The target is the DinB-like domain-containing protein from Rhodothermus.

Target sequence: MAGKPRDEAELRAALIDQLAYLLREIEALQQVIDLVPEPLQTARPLPEEPSLRETYGMLAAADERVFLPTIRALVAGQTEALALPDDRALQEAEDWNAQPLSAILERLQQARRELVALLRQASPEVWERTVRCGEEAWDLYRYAYFIIQHDTELLRALAYRLHAAHLPGRPRPVV

Starting minibinder sequence: MRRFFRFRRLLNLIQFLLFIIESVSESGESEEEISKIVSIIIEIVKKFLKEFEDEDEDEIFED

Every structure we look at is predicted, and every effect on binding is computed from those structures rather than measured.

We begin with R6->A in the binder's first helix, and the predicted binding verdict is: steady. The arginine forms a salt bridge with target D17, hydrogen bonds to Q18 and leans on Y21, while sitting close to the like-charged R24. Alanine gives all that up, but binder F4 picks up contacts with target A14, L15 and Q18. Perhaps this compensates, or perhaps the arginine's attractions and repulsion were already near balance. We keep the parent sequence, meaning the best design so far.

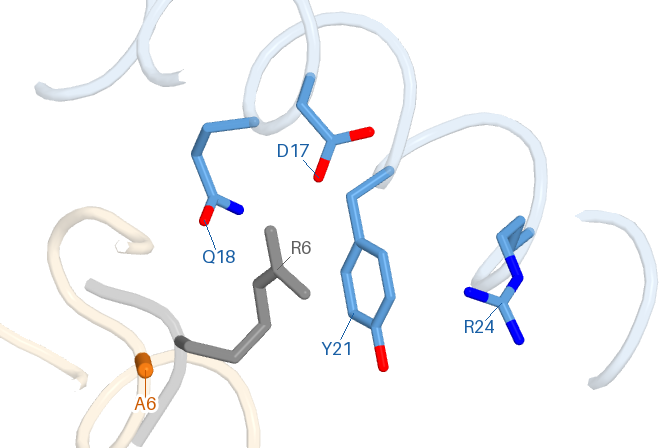
R6->A beside target D17, Q18, Y21 and R24, with the old side chain gray, the new one orange and the target's residues blue. In every panel, a dashed line is a polar contact in that particular model; the text goes by what most predictions agree on, which may be fewer bonds.

If we introduce R6->Y instead, what we see is again steady predicted binding. Tyrosine loses the salt bridge, but lies against target Q18 and Y21 and hydrogen bonds to the Q18 backbone. So this position accepts a charged, a tiny or an aromatic side chain, and the arginine stays for now.

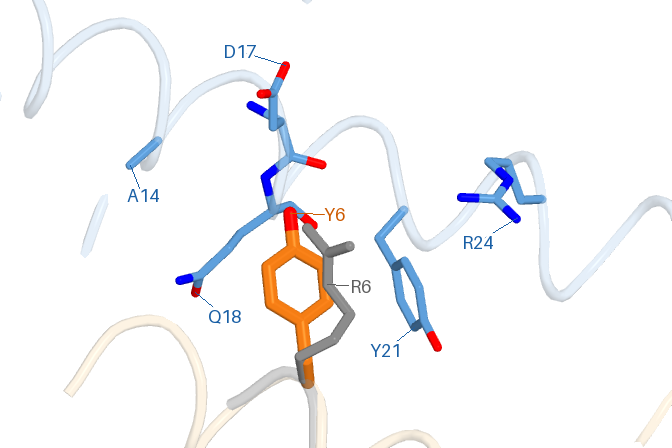
R6->Y with target A14, D17, Q18, Y21 and R24.

Now to N12->Y, further along the first helix. Of the two, the parent sequence and this variant, the better predicted binder is the variant. Asparagine reaches only target R156, whereas tyrosine spans L155, R156 and A159. A broad ring can cover both small nonpolar groups and the hydrocarbon stem of an arginine, and that extra buried surface is the likely source of the gain. We carry Y12 forward.

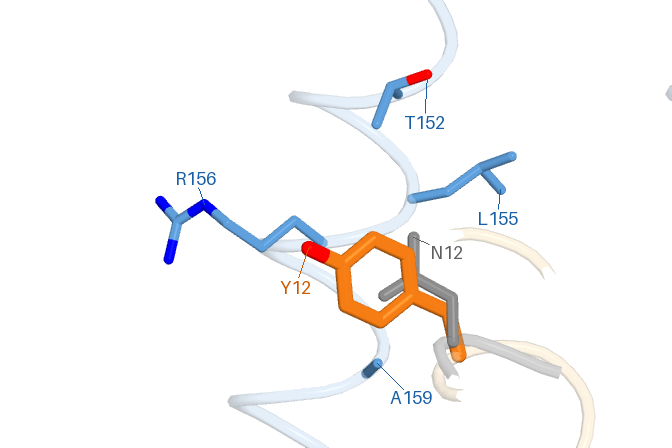
N12->Y with target T152, L155, R156 and A159.

Following R9->D, predicted binding to the target is sharply reduced. In the parent sequence, this first-helix arginine makes a salt bridge with target E25, hydrogen bonds to T152 and runs alongside Y21 and L155. With aspartate, the binder cannot be placed reliably, so we have no new contacts to read. Presumably a short, negative side chain both forfeits that reach and repels E25. We keep R9.

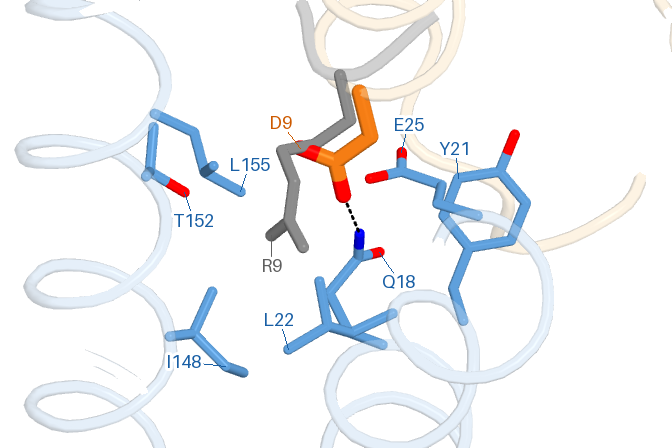
R9->D with target Q18, Y21, L22, E25, I148, T152 and L155.

The E22->K variant's predicted binding parallels that of the parent sequence. This glutamate, late in the first helix, pairs with target R170 in the starting design but has no lasting partner in the current one. Lysine brushes against target H166, and binder F16 gains a contact with target L158. Reversing a charge to so little effect suggests a peripheral position, and we leave it as it is.

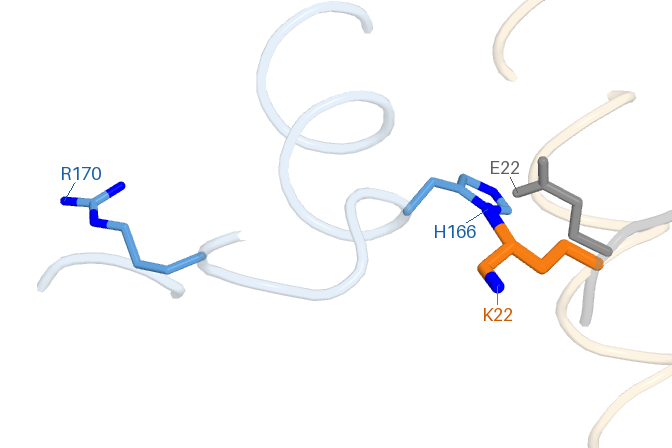
E22->K with target H166 and R170.

With F48->Y in its second helix, the binder is now predicted to bind the target less readily. Phenylalanine rests across target Y21, R24, E25 and A28. Tyrosine keeps R24 and A28 and adds a hydrogen bond to the R24 backbone, but lets go of Y21 and E25. Binder L13 also gains target A28. It seems that accommodating the hydroxyl shifts the ring, and the new bond does not repay the lost packing. F48 stays.

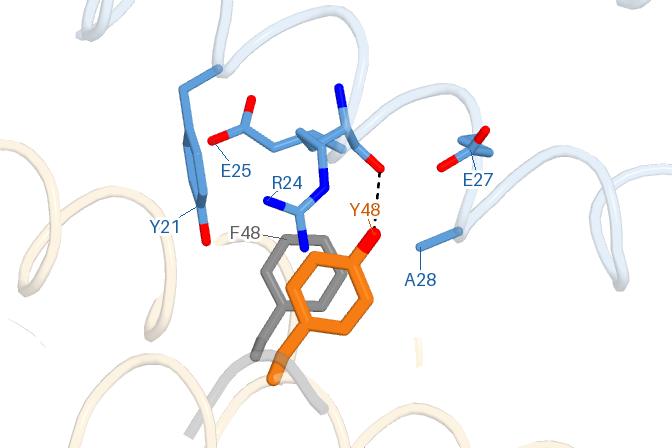
F48->Y with target Y21, R24, E25, E27 and A28.

Next comes F19->I + S23->M, both in the first helix, and the predicted verdict is: worsened. Binder F19 sits against a nonpolar patch made of target V36, L40 and L162. Isoleucine holds L162 and touches H166, but misses the other two. Methionine lies against target P37, L40 and H166, where serine only grazed P37 and L40. Meanwhile binder F16 loses target I33 and Y56, and binder V24 loses target L35. The nonpolar face appears less well seated, though we cannot divide the blame between the mutations. We take neither.

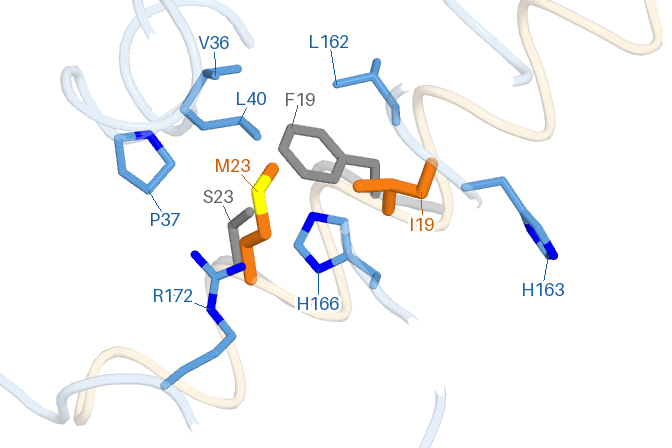
F19->I + S23->M with target V36, P37, L40, L162, H163, H166 and R172.

If we introduce E22->Q, we see steady predicted binding. Like the lysine before it, glutamine finds target H166, where glutamate has no consistent contact. Negative, positive and neutral side chains have now fared alike here, so charge seems to matter little, and the parent sequence stands.

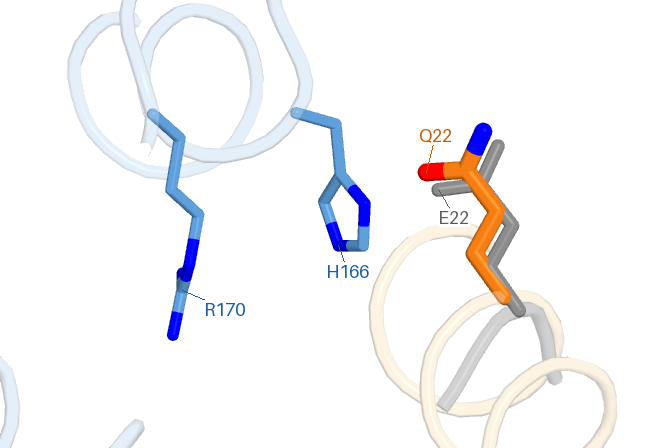
E22->Q with target H166 and R170.

Between the parent sequence and the F48->Y + E62->Y variant, the better predicted binder is the parent sequence. Binder Y48 behaves as before, bonding to the backbone of target R24 while losing Y21 and E25, and this time binder V24 also loses target L35. Position 62, in the binder's tail, stays clear of the target with either side chain. Since F48->Y is a setback by itself, it is the likely cause here too. Both mutations are dropped.

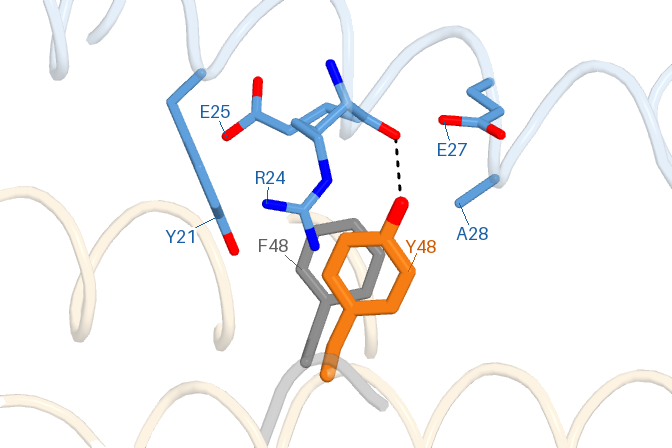
F48->Y with target Y21, R24, E25, E27 and A28.

Following F5->Q, near the start of the first helix, predicted binding is essentially unaltered. Phenylalanine touches target Q18, Y145, I148, Q149 and T152. Glutamine keeps Q18, I148 and T152, and adds a hydrogen bond to T152. This patch mixes polar and nonpolar groups, which may be why a polar bond can stand in for some of the ring's coverage. With nothing gained, we keep F5.

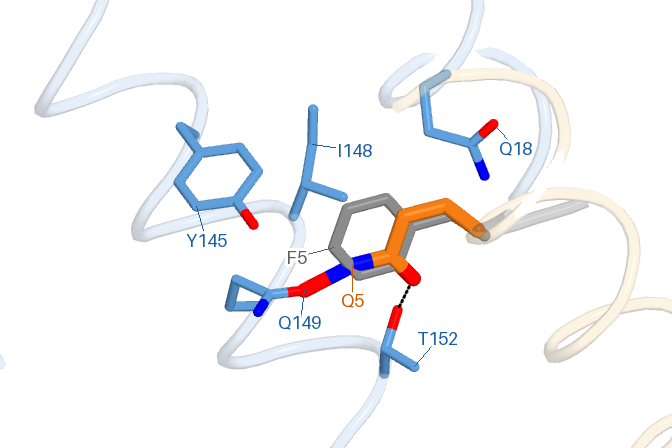
F5->Q with target Q18, Y145, I148, Q149 and T152.

In the next round, the L17->M variant's predicted binding is on a par with the parent sequence. This first-helix leucine only skims target L29 and V32, while the flexible methionine settles against A28 and V32. But notice that binder I44 loses its own contact with target A28. One side chain seems simply to take over from another, and we stay with L17.

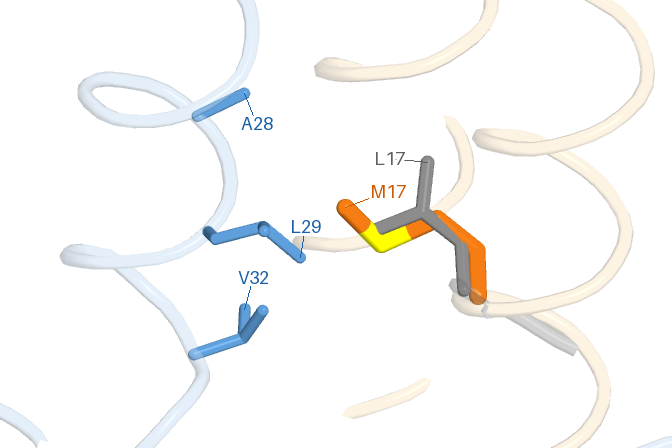
L17->M with target A28, L29 and V32.

With R2->N at the tip of the first helix, the binder is predicted to bind the target more readily. Arginine lies against target A14, and asparagine just grazes Q18. Elsewhere, binder F5 trades target Y145 and T152 for Y21, binder F16 gains target L158, and binder F19 gains target H166, while binder R6 loses its hydrogen bond to target Q18. The asparagine's own contacts don't explain the gain, which may come from a small resettling of the helix. N2 joins the parent sequence.

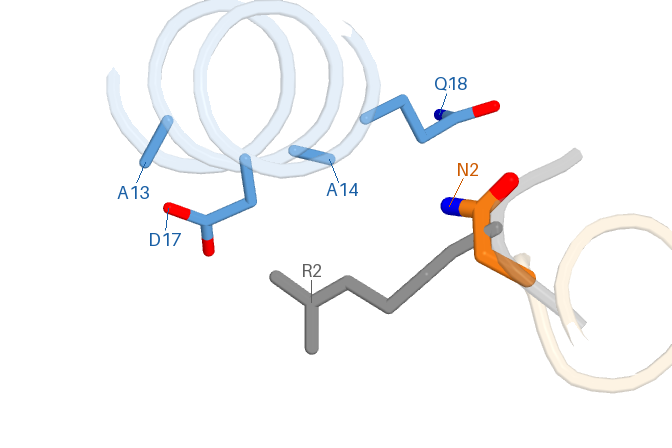
R2->N with target A13, A14, D17 and Q18.

For R6->K + S23->V, the predicted binding verdict is: improved. By now binder R6 touches only target Y21, and lysine keeps that contact while restoring the salt bridge to D17. At the helix's other end, valine rests on target P37 and L40, a nonpolar surface that serine hardly reached. Two like-charge approaches also appear, binder R8 near target R156 and binder E55 near target D17. Both mutations make chemical sense, but neither is tested alone, so the credit goes to the pair. We carry both forward.

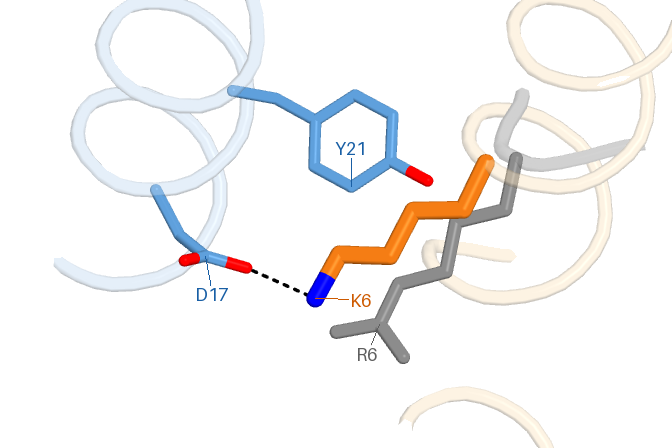
R6->K with target D17 and Y21.

If we introduce E22->I, what we see is predicted binding that holds steady. Where glutamate has no settled partner, isoleucine makes glancing contact with target H163 and R170, and binder Q15 gains a backbone hydrogen bond with target H163. A nonpolar side chain does no more here than the polar ones, probably because little of it gets buried. E22 remains.

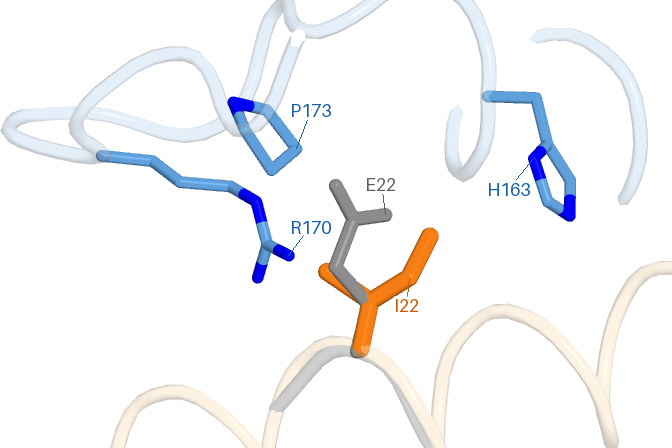
E22->I with target H163, R170 and P173.

Now consider I20->L in the first helix. Of the two designs, the better predicted binder is the parent sequence. Isoleucine fits against target V32, L35 and V36, and leucine keeps the valines but loses L35. These side chains are the same size and differ in where they branch, so this patch appears to select for shape as well as nonpolar character. We keep I20.

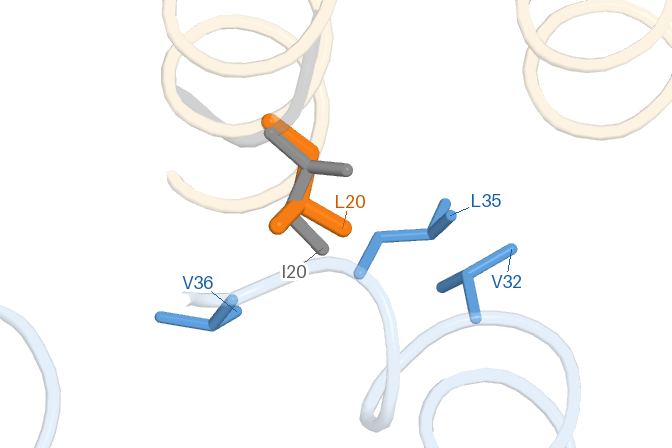
I20->L with target V32, L35 and V36.

Following F16->I, in the middle of that helix, predicted binding is about the same. Phenylalanine reaches target L29, I33, L52, Y56, L158 and L162. Isoleucine retains only L158 and L162, and binder F19 loses target L40 as well. The contacts don't explain why this costs so little, and they remind us that a well-connected residue need not be irreplaceable. The parent sequence keeps F16.

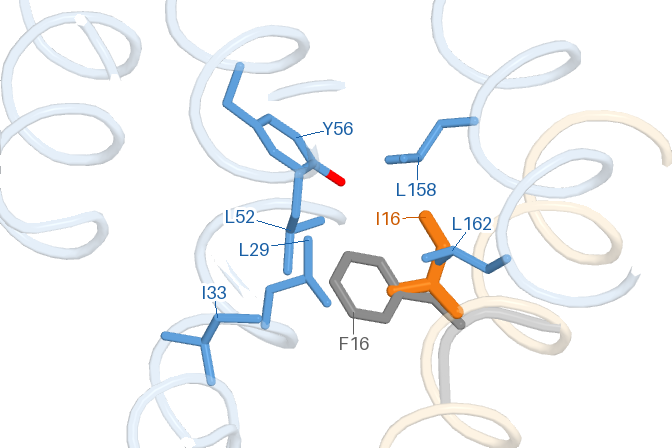
F16->I with target L29, I33, L52, Y56, L158 and L162.

The F19->S + I21->T variant is predicted to underperform the parent sequence by a wide margin. Binder F19 now covers target V36, L40, L162 and L167. Serine keeps only L162 and adds a hydrogen bond to the H163 backbone. Binder position 21 makes no lasting contact as either residue. Further away, binder Y12 loses target L155 and A159. Suspicion falls on the missing ring, though this round alone cannot clear the threonine. Neither mutation is kept.

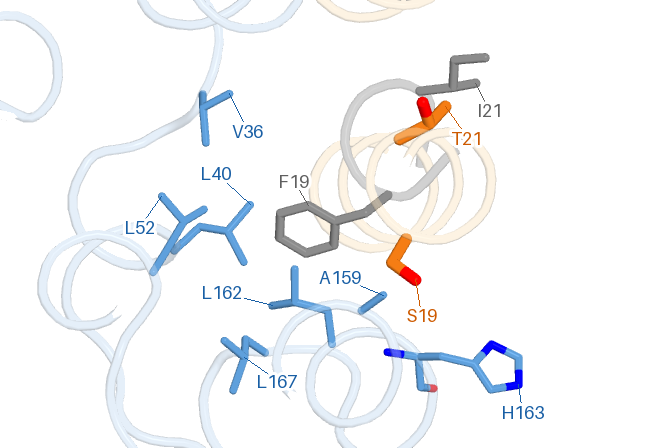
F19->S + I21->T with target V36, L40, L52, A159, L162, H163 and L167.

With F19->S alone, the binder is predicted to bind the target far less readily, so this mutation is enough for a large loss. Serine again holds only target L162. Binder Y12 again slips off target L155 and A159, now touching T152, and binder V23 gains target H166. A small polar side chain cannot cover the nonpolar patch, and the disturbance at Y12 suggests that the ring helps seat the whole helix. F19 stays.

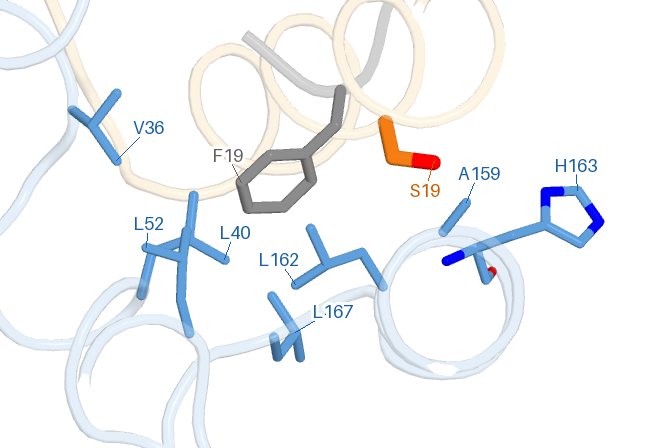
F19->S with target V36, L40, L52, A159, L162, H163 and L167.

For N2->S + F19->L, the predicted verdict is: worsened. In the current parent sequence, binder N2 hydrogen bonds to target D17 and Q18, whereas serine merely skims Q18. Leucine touches target L162 and H166 but gives up V36, L40 and L167. Binder F16 loses target L158 and binder V23 loses target L40, while the start of the helix shifts toward target Y145. Either mutation could contribute, although leucine's shortened reach resembles what we saw with isoleucine. We take neither.

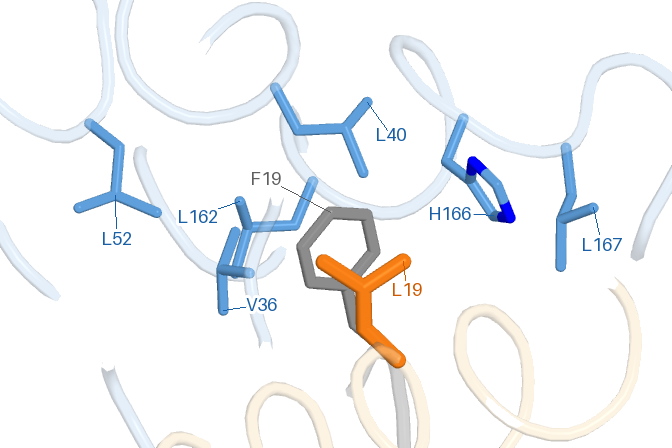
F19->L with target V36, L40, L52, L162, H166 and L167.

The best design overall therefore carries R2->N + R6->K + N12->Y + S23->V. It is predicted to bind far better than the starting design, with a confidently modelled interface.

Final sequence: MNRFFKFRRLLYLIQFLLFIIEVVSESGESEEEISKIVSIIIEIVKKFLKEFEDEDEDEIFED

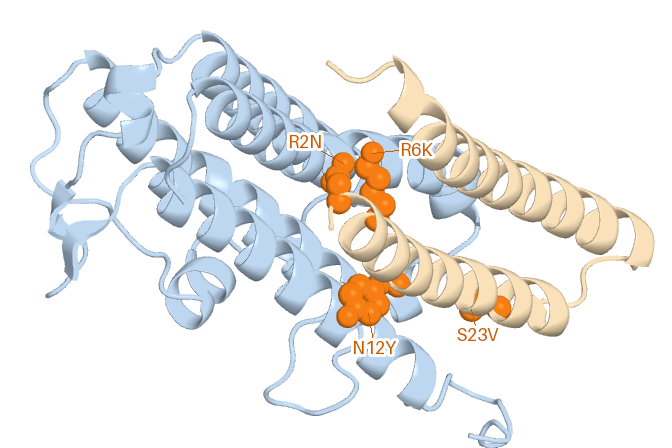
The whole final complex, with the target pale blue, the binder pale orange and the side chains that differ from the start as orange spheres.

So what does this target want from a binder? The predictions favor a first helix that combines polar anchoring at one end with close nonpolar packing at the other. At binder position 9, they favor a long, positive side chain that reaches target E25 and T152. At 12, they favor an aromatic ring over target L155, R156 and A159. At 19, they favor phenylalanine spanning target V36, L40, L162 and L167, and at 20, isoleucine against target V32, L35 and V36. From the second helix, they favor phenylalanine at 48, lying across target Y21, R24, E25 and A28.

Around that core, the predictions favor asparagine at binder position 2, near target D17 and Q18. They also favor, as a pair, lysine at 6 for target D17 and valine at 23 for target P37 and L40. Binder positions 5, 16, 17 and 22 tolerate the replacements tried, as does 6 in the starting design.

What the predictions disfavor most is aspartate at binder position 9 and serine at 19, followed by leucine at 20 and tyrosine at 48. Designs with a smaller aliphatic side chain at 19 also fall behind, though always with a second mutation present. And at both 19 and 48, a new hydrogen bond is not predicted to make up for the packing that is lost.